Researcher: The target is a Luteitalea protein annotated as containing an extracellular endo-alpha-(1->5)-L-arabinanase C-terminal domain.

Its sequence, possibly a single domain, is: MRQKLSMIAAVLAFAVASLHAADVTGKWTAQVAGRDGQTREQTFTLKADGEKLTGTTSGMQGGADVEIKDGTVKGDDIAFTVVRSFQGQEVKILYKGKVSAGEIKFTSQREGGEPREFTAKRVTS

The starting design, an 86-residue minibinder, is: SLSLRELAEILNKMLVEIYEKYKKEEPKDYEKIRNETEKVREYVETVVDMFEGKKTEEEKELLKELYKWIGEILEEVERDEKADNQ

A model of the two together, with the target as the first chain:
């Protein structure tokens, strides 16, 4: 009886962690307002591995997607950094997201700047 | 470290080069100029983010003019491609 209780508790803890990791892994798309007042698509390809989040987002670092940095998953909360650069000068953009079914509610913020909010939707195809 | 004005000058020169190549080349490569121009637009966004909260009105106008020109290039390319495909 005590052995079966310990195995059940371990399985439930593992199942909870596995379900959350699977929920954020995948492709996500958002329409984000640019500074010119036009909305642009921003995509995120994310992979959760335990509490570590890796992936890419759309960007222009040599015409390719940009790798996210310092990605974390804690419960429904994710965080990561994107570094953009031009002419050897860098800017760090901090992303924080709350994951729910089919969407991530993001804020993005330059260090010392104002946060911007947007919502990403899971890409199902 | 370059100023916003200096970075905007570099972006402007990039757009001039992209557009002049497009006007001279035959056959036209619409995807190429679209991709190159979109890349410059992303660099403009990066510069905007670099200087968030630190831009003079003149500097804001420089960036606005870059966005306007980018839009005009992309619109011209789209019109040219549609005309070519008819």
């Amino acid at each position: 009886m005590r052995q079966k209780l310990s195995m059940i508790a371990a399985v439930l803890a593992f199942a909870v962690a596995s379900l959350h990791a699977a929920d954020v892994t995948g492709k996500w798309t958002a329409q984000v307002a640019g500074r010119d007042g036009q909305t642009r698509e921003q995509t995120f390809t994310l992979k959760a591995d335990g509490e570590k989040l890796t992936g890419t987002t759309s960007g222009m670092q040599g015409g390719a997607d940009v790798e996210i940095k310092d990605g974390t998953v804690k419960g429904d909360d994710i965080a990561f950094t994107v570094v953009r650069s031009f002419q050897g000068q860098e800017v760090k953009i901090l992303y924080k997201g709350k994951v729910s079914a089919g969407e991530i509610k993001f804020t993005s913020q330059r260090e010392g700047g104002e946060p911007r909010e947007f919502t990403a939707k899971r890409v199902t195809s | 470290s370059l100023s916003l004005r200096e970075l905007a000058e570099i972006l402007n020169k990039m757009l001039v080069e992209i557009y002049e190549k497009y006007k001279k080349e035959e056959p036209k490569d619409y995807e190429k100029i679209r991709n190159e121009t979109e890349k410059v637009r992303e660099y403009v966004e990066t510069v905007v983010d670099m200087f968030e909260g630190k831009k003079t009105e003149e500097e804001k106008e420089l960036l606005k003019e870059l966005y306007k020109w980018i839009g005009e290039i992309l619109e011209e390319v789209e019109r040219d491609e549609k005309a070519d495909n008819q």

Where does it sit?

Modeller: On a site made largely of strands. The binder's first two helices surround target Phe86, and its second helix runs past target Met60, Val91, Arg35 and Arg40. All structures and binding effects here are computed predictions, with no assay behind them.

Researcher: Binder Glu45, in the second helix, touches target Gly34 and Arg35 and forms a salt bridge with Arg40, but lies near the like-charged Asp36. Would ordering glutamate 45 to alanine give me a better binder?

Modeller: No, a far worse one is predicted, with no reliable bound position. Pairing with arginine probably outweighs any repulsion from target Asp36.

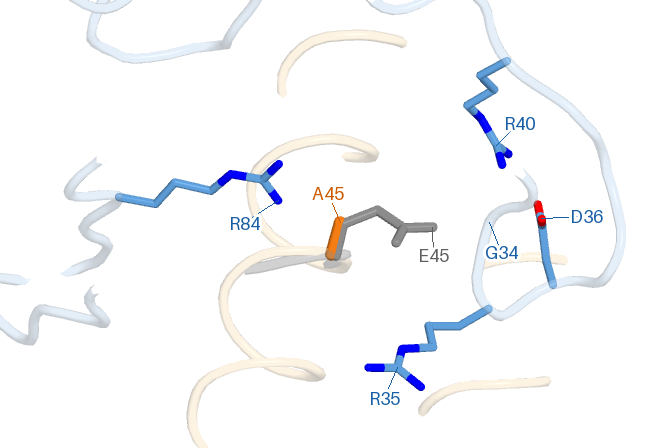
Glutamate 45 to alanine is overlaid on the earlier pose, old side chain gray and new orange, with target Arg35, Asp36 and Arg40 in blue. In every panel, a dashed line is a polar contact in that particular model; a bond that most other predictions lack is treated as absent in the text.

Researcher: Binder Leu2, in the opening loop, makes a backbone hydrogen bond to target Gln89. What's the binding outcome of leucine 2 to alanine?

Modeller: A large predicted reduction. Ala2 touches target Gln89 and bonds backbone to backbone with Glu90, while binder Asp49 and Glu52 lose their salt bridges to target Arg35. The short side chain may let the binder settle differently, at a cost to distant contacts.

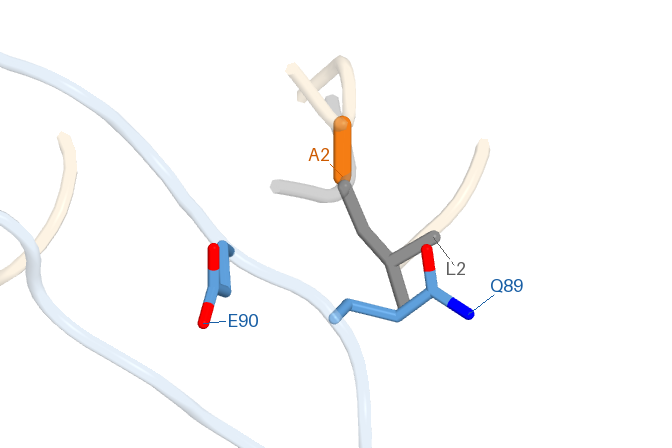
Leucine 2 to alanine appears by target Gln89 and Glu90, with the old binder overlaid on the new pose.

Researcher: Binder Val47, in the second helix, rests against target Phe86. With valine 47 to phenylalanine, is binding tightened or loosened?

Modeller: Greatly loosened, by the look of the prediction, and no convincing complex forms. There is probably no room for another ring beside target Phe86.

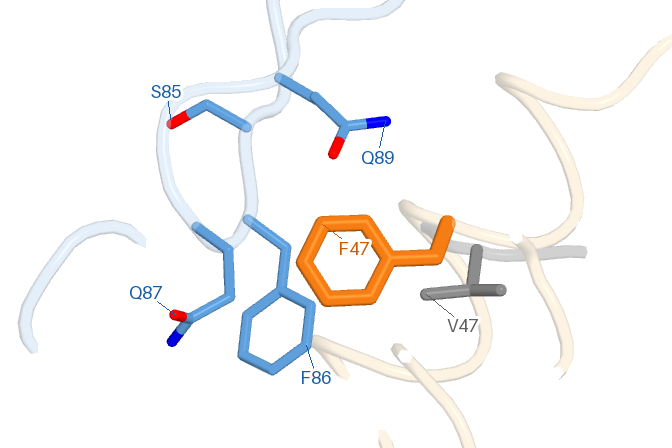
Valine 47 to phenylalanine is overlaid on the earlier pose near target Phe86.

Researcher: Next along, binder Val48 touches target Arg35. What is the expected outcome of valine 48 to tyrosine?

Modeller: Probably improved binding, so this variant becomes the parent sequence, the base for further edits. Tyr48 still meets target Arg35, and its ring may offer the flat, charged end of arginine a broader surface. Elsewhere, binder Asn35 and Glu38 reach target Gln61, and binder Glu45 gains a salt bridge to target Arg116.

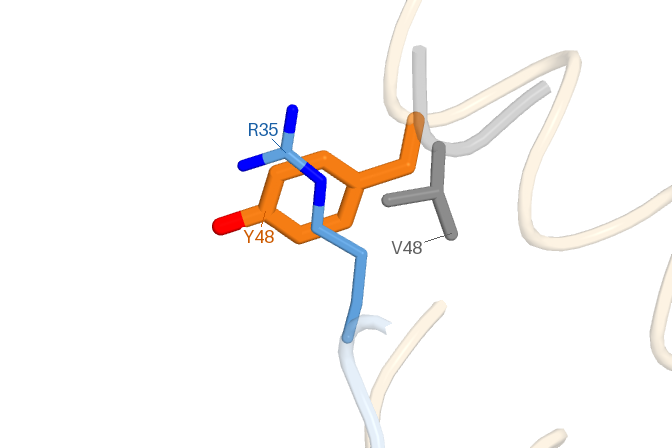
Valine 48 to tyrosine is shown beside target Arg35.

Researcher: Binder Leu11, in the first helix, contacts target Phe86; binder Glu38, in the second, pairs with target Arg40 and touches Gln61. Would leucine 11 to tryptophan plus glutamate 38 to leucine give me a better binder?

Modeller: No, a much worse one is predicted, with its placement uncertain. Crowding at target Phe86 or the lost charge pair could each be responsible.

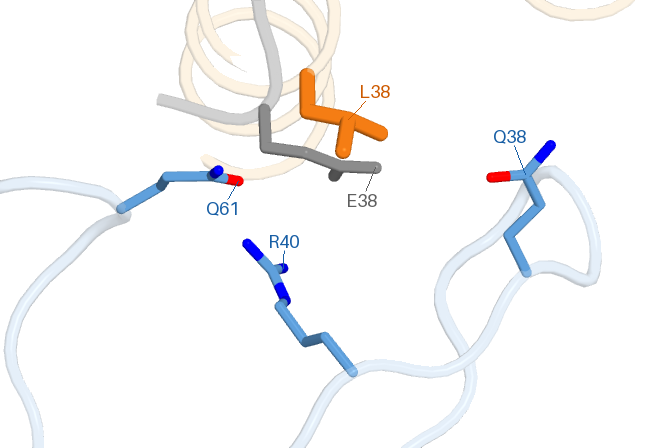
Glutamate 38 to leucine is shown with target Gln38, Arg40 and Gln61.

Researcher: In the second helix, binder Arg41 lies against the like-charged target Arg40, and binder Thr46 against target Arg84 and Ser85. What's the outcome of arginine 41 to tyrosine with threonine 46 to glutamine?

Modeller: No meaningful predicted shift, so neither is kept. Tyr41 touches target Asp36 and Arg40 and hydrogen-bonds to the Arg35 backbone; Gln46 meets target Arg84 and Val91. Losses elsewhere, including binder Ile10's contact with target Phe86, may cancel the gains.

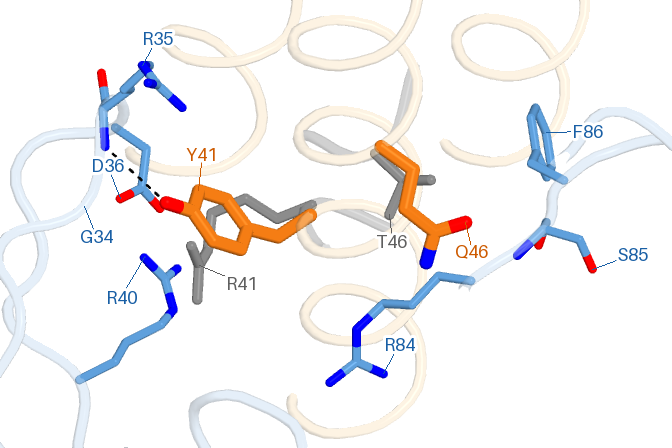
Arginine 41 to tyrosine and threonine 46 to glutamine appear among target Arg35, Asp36, Arg40 and Arg84.

Researcher: Binder Met50, late in the second helix, nestles against target Phe86, Gln89 and Val91. Does methionine 50 to serine tighten or loosen binding?

Modeller: It loosens it sharply in the model, leaving no dependable pose. Small, polar serine presumably cannot fill this largely hydrophobic space.

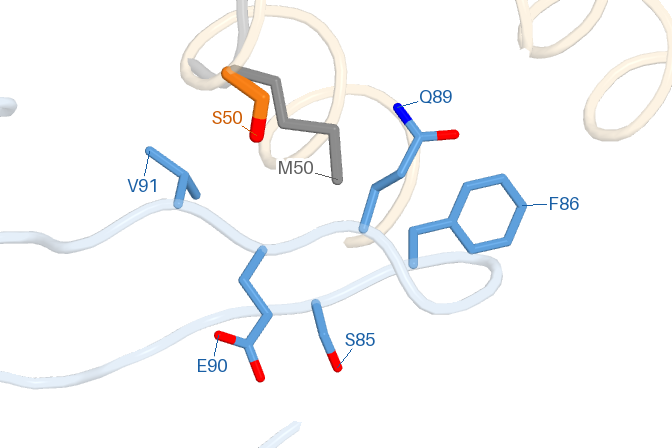
Methionine 50 to serine is overlaid on the earlier pose near target Phe86, Gln89 and Val91.

Researcher: Back at binder Leu2, with its backbone bond to target Gln89, what is expected of leucine 2 to methionine?

Modeller: Probably unchanged binding, and the parent sequence stays. Met2 keeps that bond. Unlike alanine, methionine may be long enough to stand in for leucine.

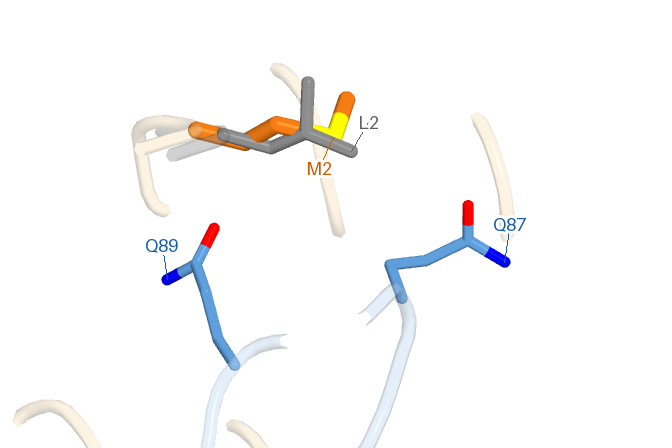
Leucine 2 to methionine is shown with target Gln87 and Gln89.

Researcher: Binder Arg41 adjoins target Arg40, while binder Glu45 contacts target Gly34 and Arg35 and pairs with Arg116. Would ordering arginine 41 to glutamine with glutamate 45 to arginine give me a better binder?

Modeller: No, the prediction is far worse, without a trustworthy bound arrangement. A positive charge facing the target's arginines is the likely problem, consistent with the alanine result at 45, though the edits aren't separated.

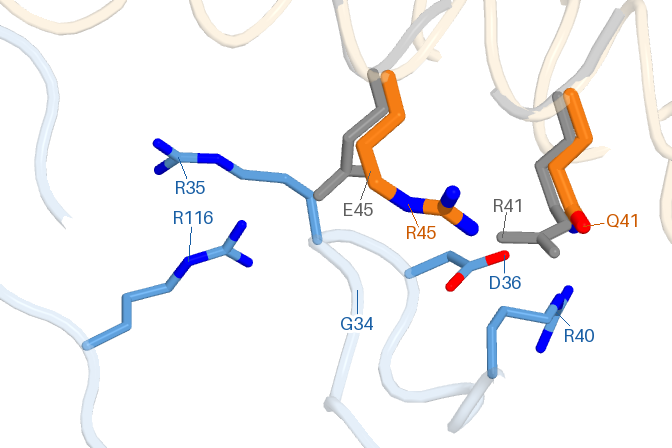
Arginine 41 to glutamine and glutamate 45 to arginine are overlaid on the earlier pose near target Arg35, Arg40 and Arg116.

Researcher: Binder Glu42, in the second helix, touches target Met60 and hydrogen-bonds to the Gln61 backbone. What's the binding outcome of glutamate 42 to lysine?

Modeller: A steep computed reduction, with no settled placement. Lysine cannot accept a backbone hydrogen bond as a carboxylate can, and nearby target Arg40 may repel it.

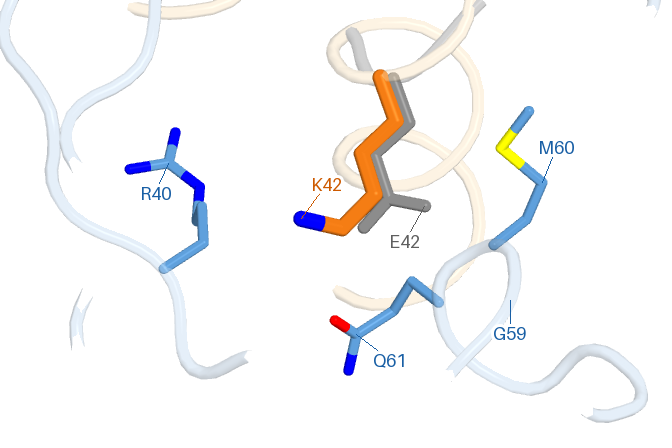
Glutamate 42 to lysine is overlaid on the earlier pose near target Arg40, Met60 and Gln61.

Researcher: Binder Tyr43, on that same helix, contacts target Met60 and Phe86, and binder Tyr48 target Arg35. With tyrosine 43 to leucine and tyrosine 48 to glutamate, is binding tightened or loosened?

Modeller: Loosened, as modelled. Leu43 keeps target Phe86 but loses Met60, and Glu48 touches target Arg35 without forming a salt bridge. Binder Glu45 also parts from target Arg116. Losing either ring could explain it.

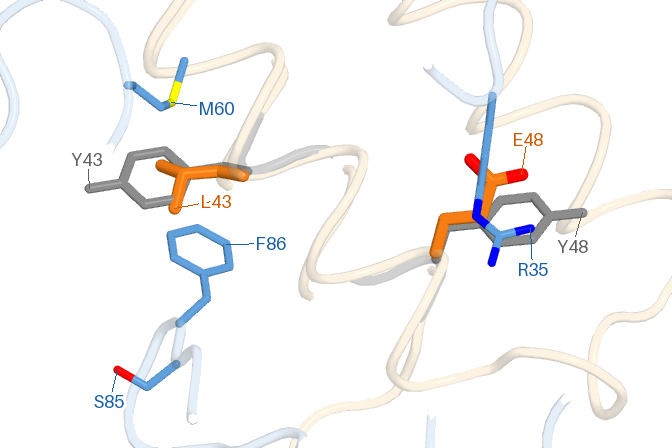
Tyrosine 43 to leucine and tyrosine 48 to glutamate appear with target Arg35, Met60 and Phe86.

Researcher: Binder Leu2 bonds to target Gln89, and binder Glu42 meets target Met60 and Gln61. What is the expected outcome of leucine 2 to lysine with glutamate 42 to aspartate?

Modeller: Probably improved binding, and both join the parent sequence. Each keeps its predecessor's contacts, while binder Asn35 leaves target Gln61, so the contacts don't explain the gain. The pair does preserve length at 2 and negative charge at 42.

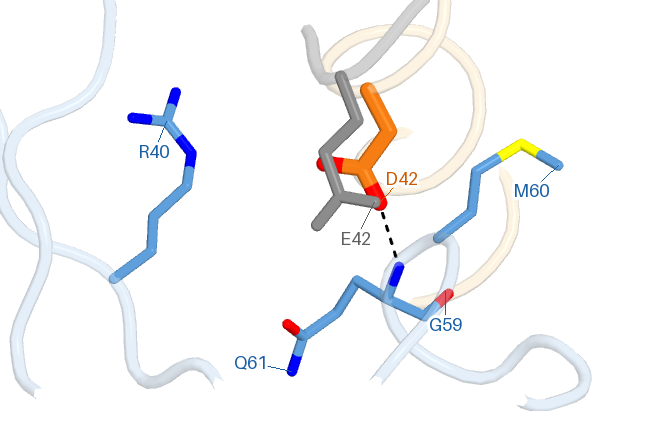
Glutamate 42 to aspartate is shown with target Arg40, Met60 and Gln61.

Researcher: Binder Lys39, in the second helix, only grazes target Met60, Gln61 and Gly62; binder Lys55, in a loop, has no lasting target contact. Would lysine 39 to threonine plus lysine 55 to methionine give me a better binder?

Modeller: Yes, a better one is predicted, and both are carried forward. Thr39 remains marginal and Met55 stays off the interface. Binder Glu45 gains a salt bridge to target Arg35, while binder Glu52 loses its bond to the target Glu114 backbone. Shedding positive charge may suit this arginine-rich site, but neither edit can be credited alone.

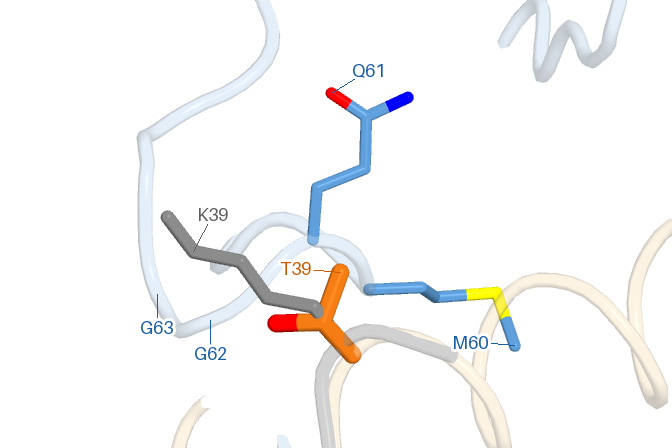
Lysine 39 to threonine is shown near target Met60, Gln61 and Gly62.

Researcher: Binder Ile10, in the first helix, touches target Phe86 and Gln87, and binder Tyr43 meets the same phenylalanine. What's the outcome of isoleucine 10 to valine with tyrosine 43 to glycine?

Modeller: A predicted reduction. Val10 retains those contacts, but Gly43 hardly reaches target Phe86. Glycine probably removes useful packing and may destabilize the helix, though valine could contribute too.

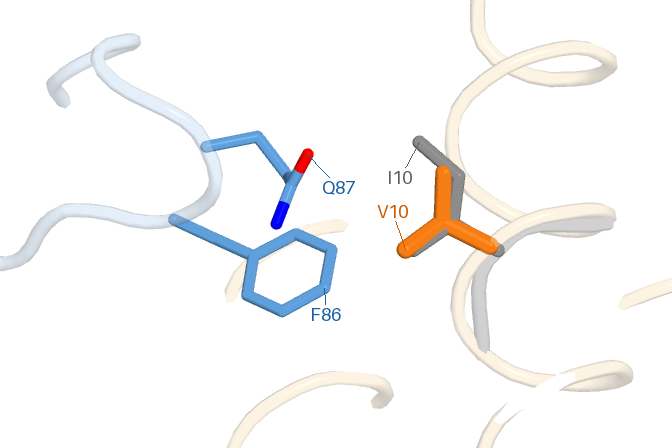
Isoleucine 10 to valine is shown beside target Phe86 and Gln87.

Researcher: Binder Ser1 rests on target Gln89, and binder Thr39 brushes target Met60 and Gln61. With serine 1 to leucine and threonine 39 to proline, is binding tightened or loosened?

Modeller: Much loosened, going by the prediction, with no clear docking position. Proline may disrupt the second helix, but an effect of leucine cannot be excluded.

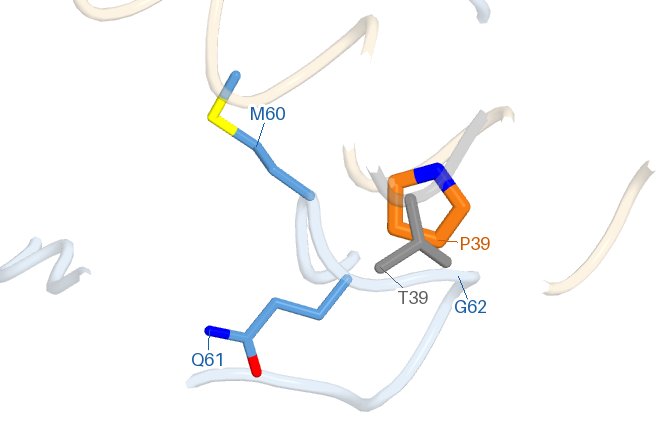
Threonine 39 to proline is overlaid on the earlier pose near target Met60, Gln61 and Gly62.

Researcher: Binder Arg41 touches target Arg40, and binder Asp42 holds target Met60 and the Gln61 backbone. What is expected of arginine 41 to methionine with aspartate 42 to isoleucine?

Modeller: Probably greatly diminished binding. Met41 scarcely meets target Arg40, and Ile42 keeps target Met60 but loses the hydrogen bond. Binder Glu45 loses its bridge to target Arg116 and sits near target Asp36. Removing the acid at 42 is a plausible cause, as with lysine there, although methionine may share the blame.

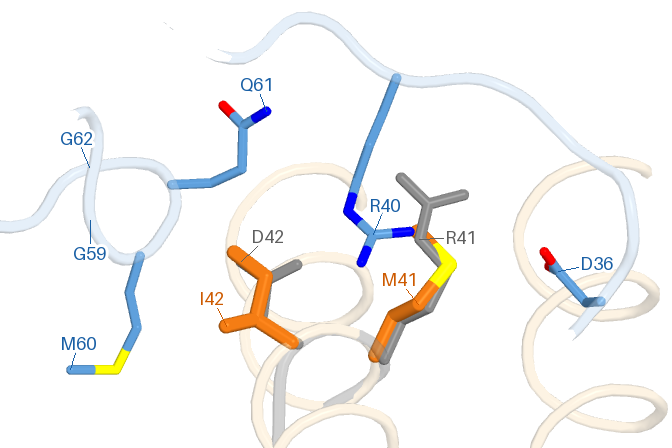
Arginine 41 to methionine and aspartate 42 to isoleucine appear with target Arg40, Met60 and Gln61.

Researcher: Binder Met50 still sits against target Phe86, Gln89 and Val91. Would ordering methionine 50 to tryptophan give me a better binder?

Modeller: No, a far worse one in the model. Trp50 contacts target Gln89, Glu90 and Val91 but misses Phe86. Binder Lys2 loses its bond to target Gln89, and binder Glu45 its bridge to target Arg35. Taken with serine, this suggests the space needs a flexible hydrophobic side chain of moderate size.

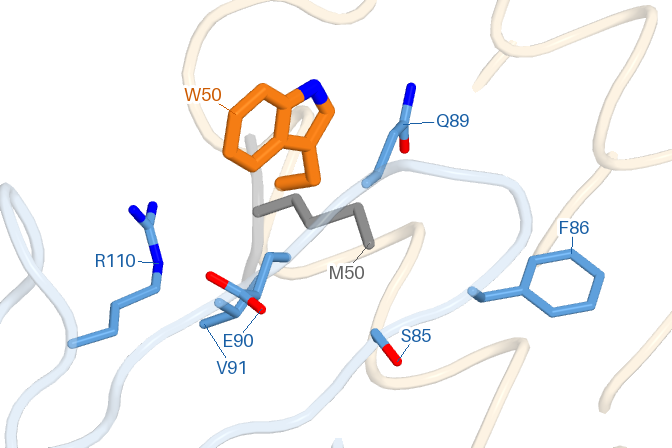
Methionine 50 to tryptophan is shown among target Phe86, Gln89, Glu90 and Val91.

Researcher: Binder Glu52, in the loop after the second helix, pairs with target Arg35 and makes a backbone hydrogen bond to Arg110. What's the binding outcome of glutamate 52 to tryptophan?

Modeller: A computed reduction. Trp52 lies against target Arg35, Arg110 and Gly113, but those polar links vanish, as does binder Glu45's bridge to target Arg35. The added packing apparently cannot compensate, even with binder Asp49 gaining a bridge to target Arg84.

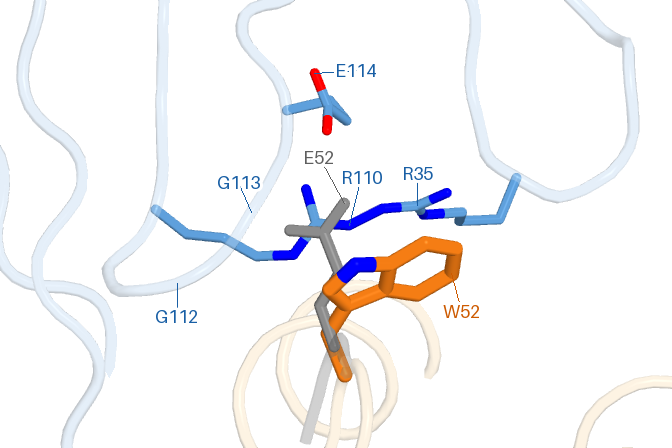
Glutamate 52 to tryptophan is shown with target Arg35, Arg110 and Gly113.

Researcher: Binder Tyr43 touches target Phe86; binder Asp49, on the same helix, pairs with target Arg35, contacts Val91 and Ile93, and bonds through its backbone to Arg110. What is the expected outcome of tyrosine 43 to leucine with aspartate 49 to isoleucine?

Modeller: Probably severely diminished binding, and no credible complex emerges. Leu43 also appears in the earlier, milder loss, which points toward the missing acid at 49 without isolating it.

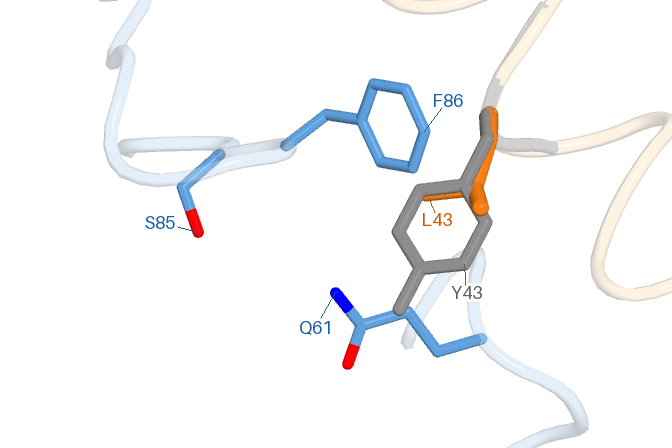
Tyrosine 43 to leucine is overlaid on the earlier pose near target Gln61, Ser85 and Phe86.

Researcher: Which design comes out best overall?

Modeller: The one combining valine 48 to tyrosine, leucine 2 to lysine, glutamate 42 to aspartate, lysine 39 to threonine and lysine 55 to methionine. It is predicted to bind far better than the start, with a confidently modelled interface.

Its sequence is: SKSLRELAEILNKMLVEIYEKYKKEEPKDYEKIRNETETVRDYVETVYDMFEGKMTEEEKELLKELYKWIGEILEEVERDEKADNQ

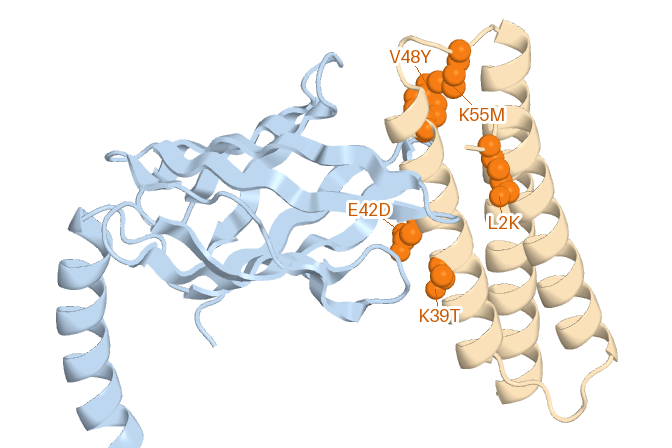
The whole final complex shows the target in pale blue and the binder in pale orange, with side chains that differ from the start as orange spheres.

Researcher: What does this target want from a binder?

Modeller: The predictions favor a snug hydrophobic patch beside an acidic one. Binder Leu7, Ile10, Leu11, Met14, Tyr43, Val47 and Met50 enclose target Phe86, and size seems critical: compact at 47, medium and flexible at 50. Binder Glu45, Asp49 and Glu52 supply negative charge to target Arg35, with an aromatic ring favored alongside at binder position 48. At the edges, the predictions favor an acid at binder position 42, bonding to the target Gln61 backbone, and a long side chain at binder position 2.

They disfavor removing or reversing those acidic charges, forcing larger rings around target Phe86, and stripping away its packing. On the less certain evidence of paired edits, they also discourage glycine or proline in the binder's second helix.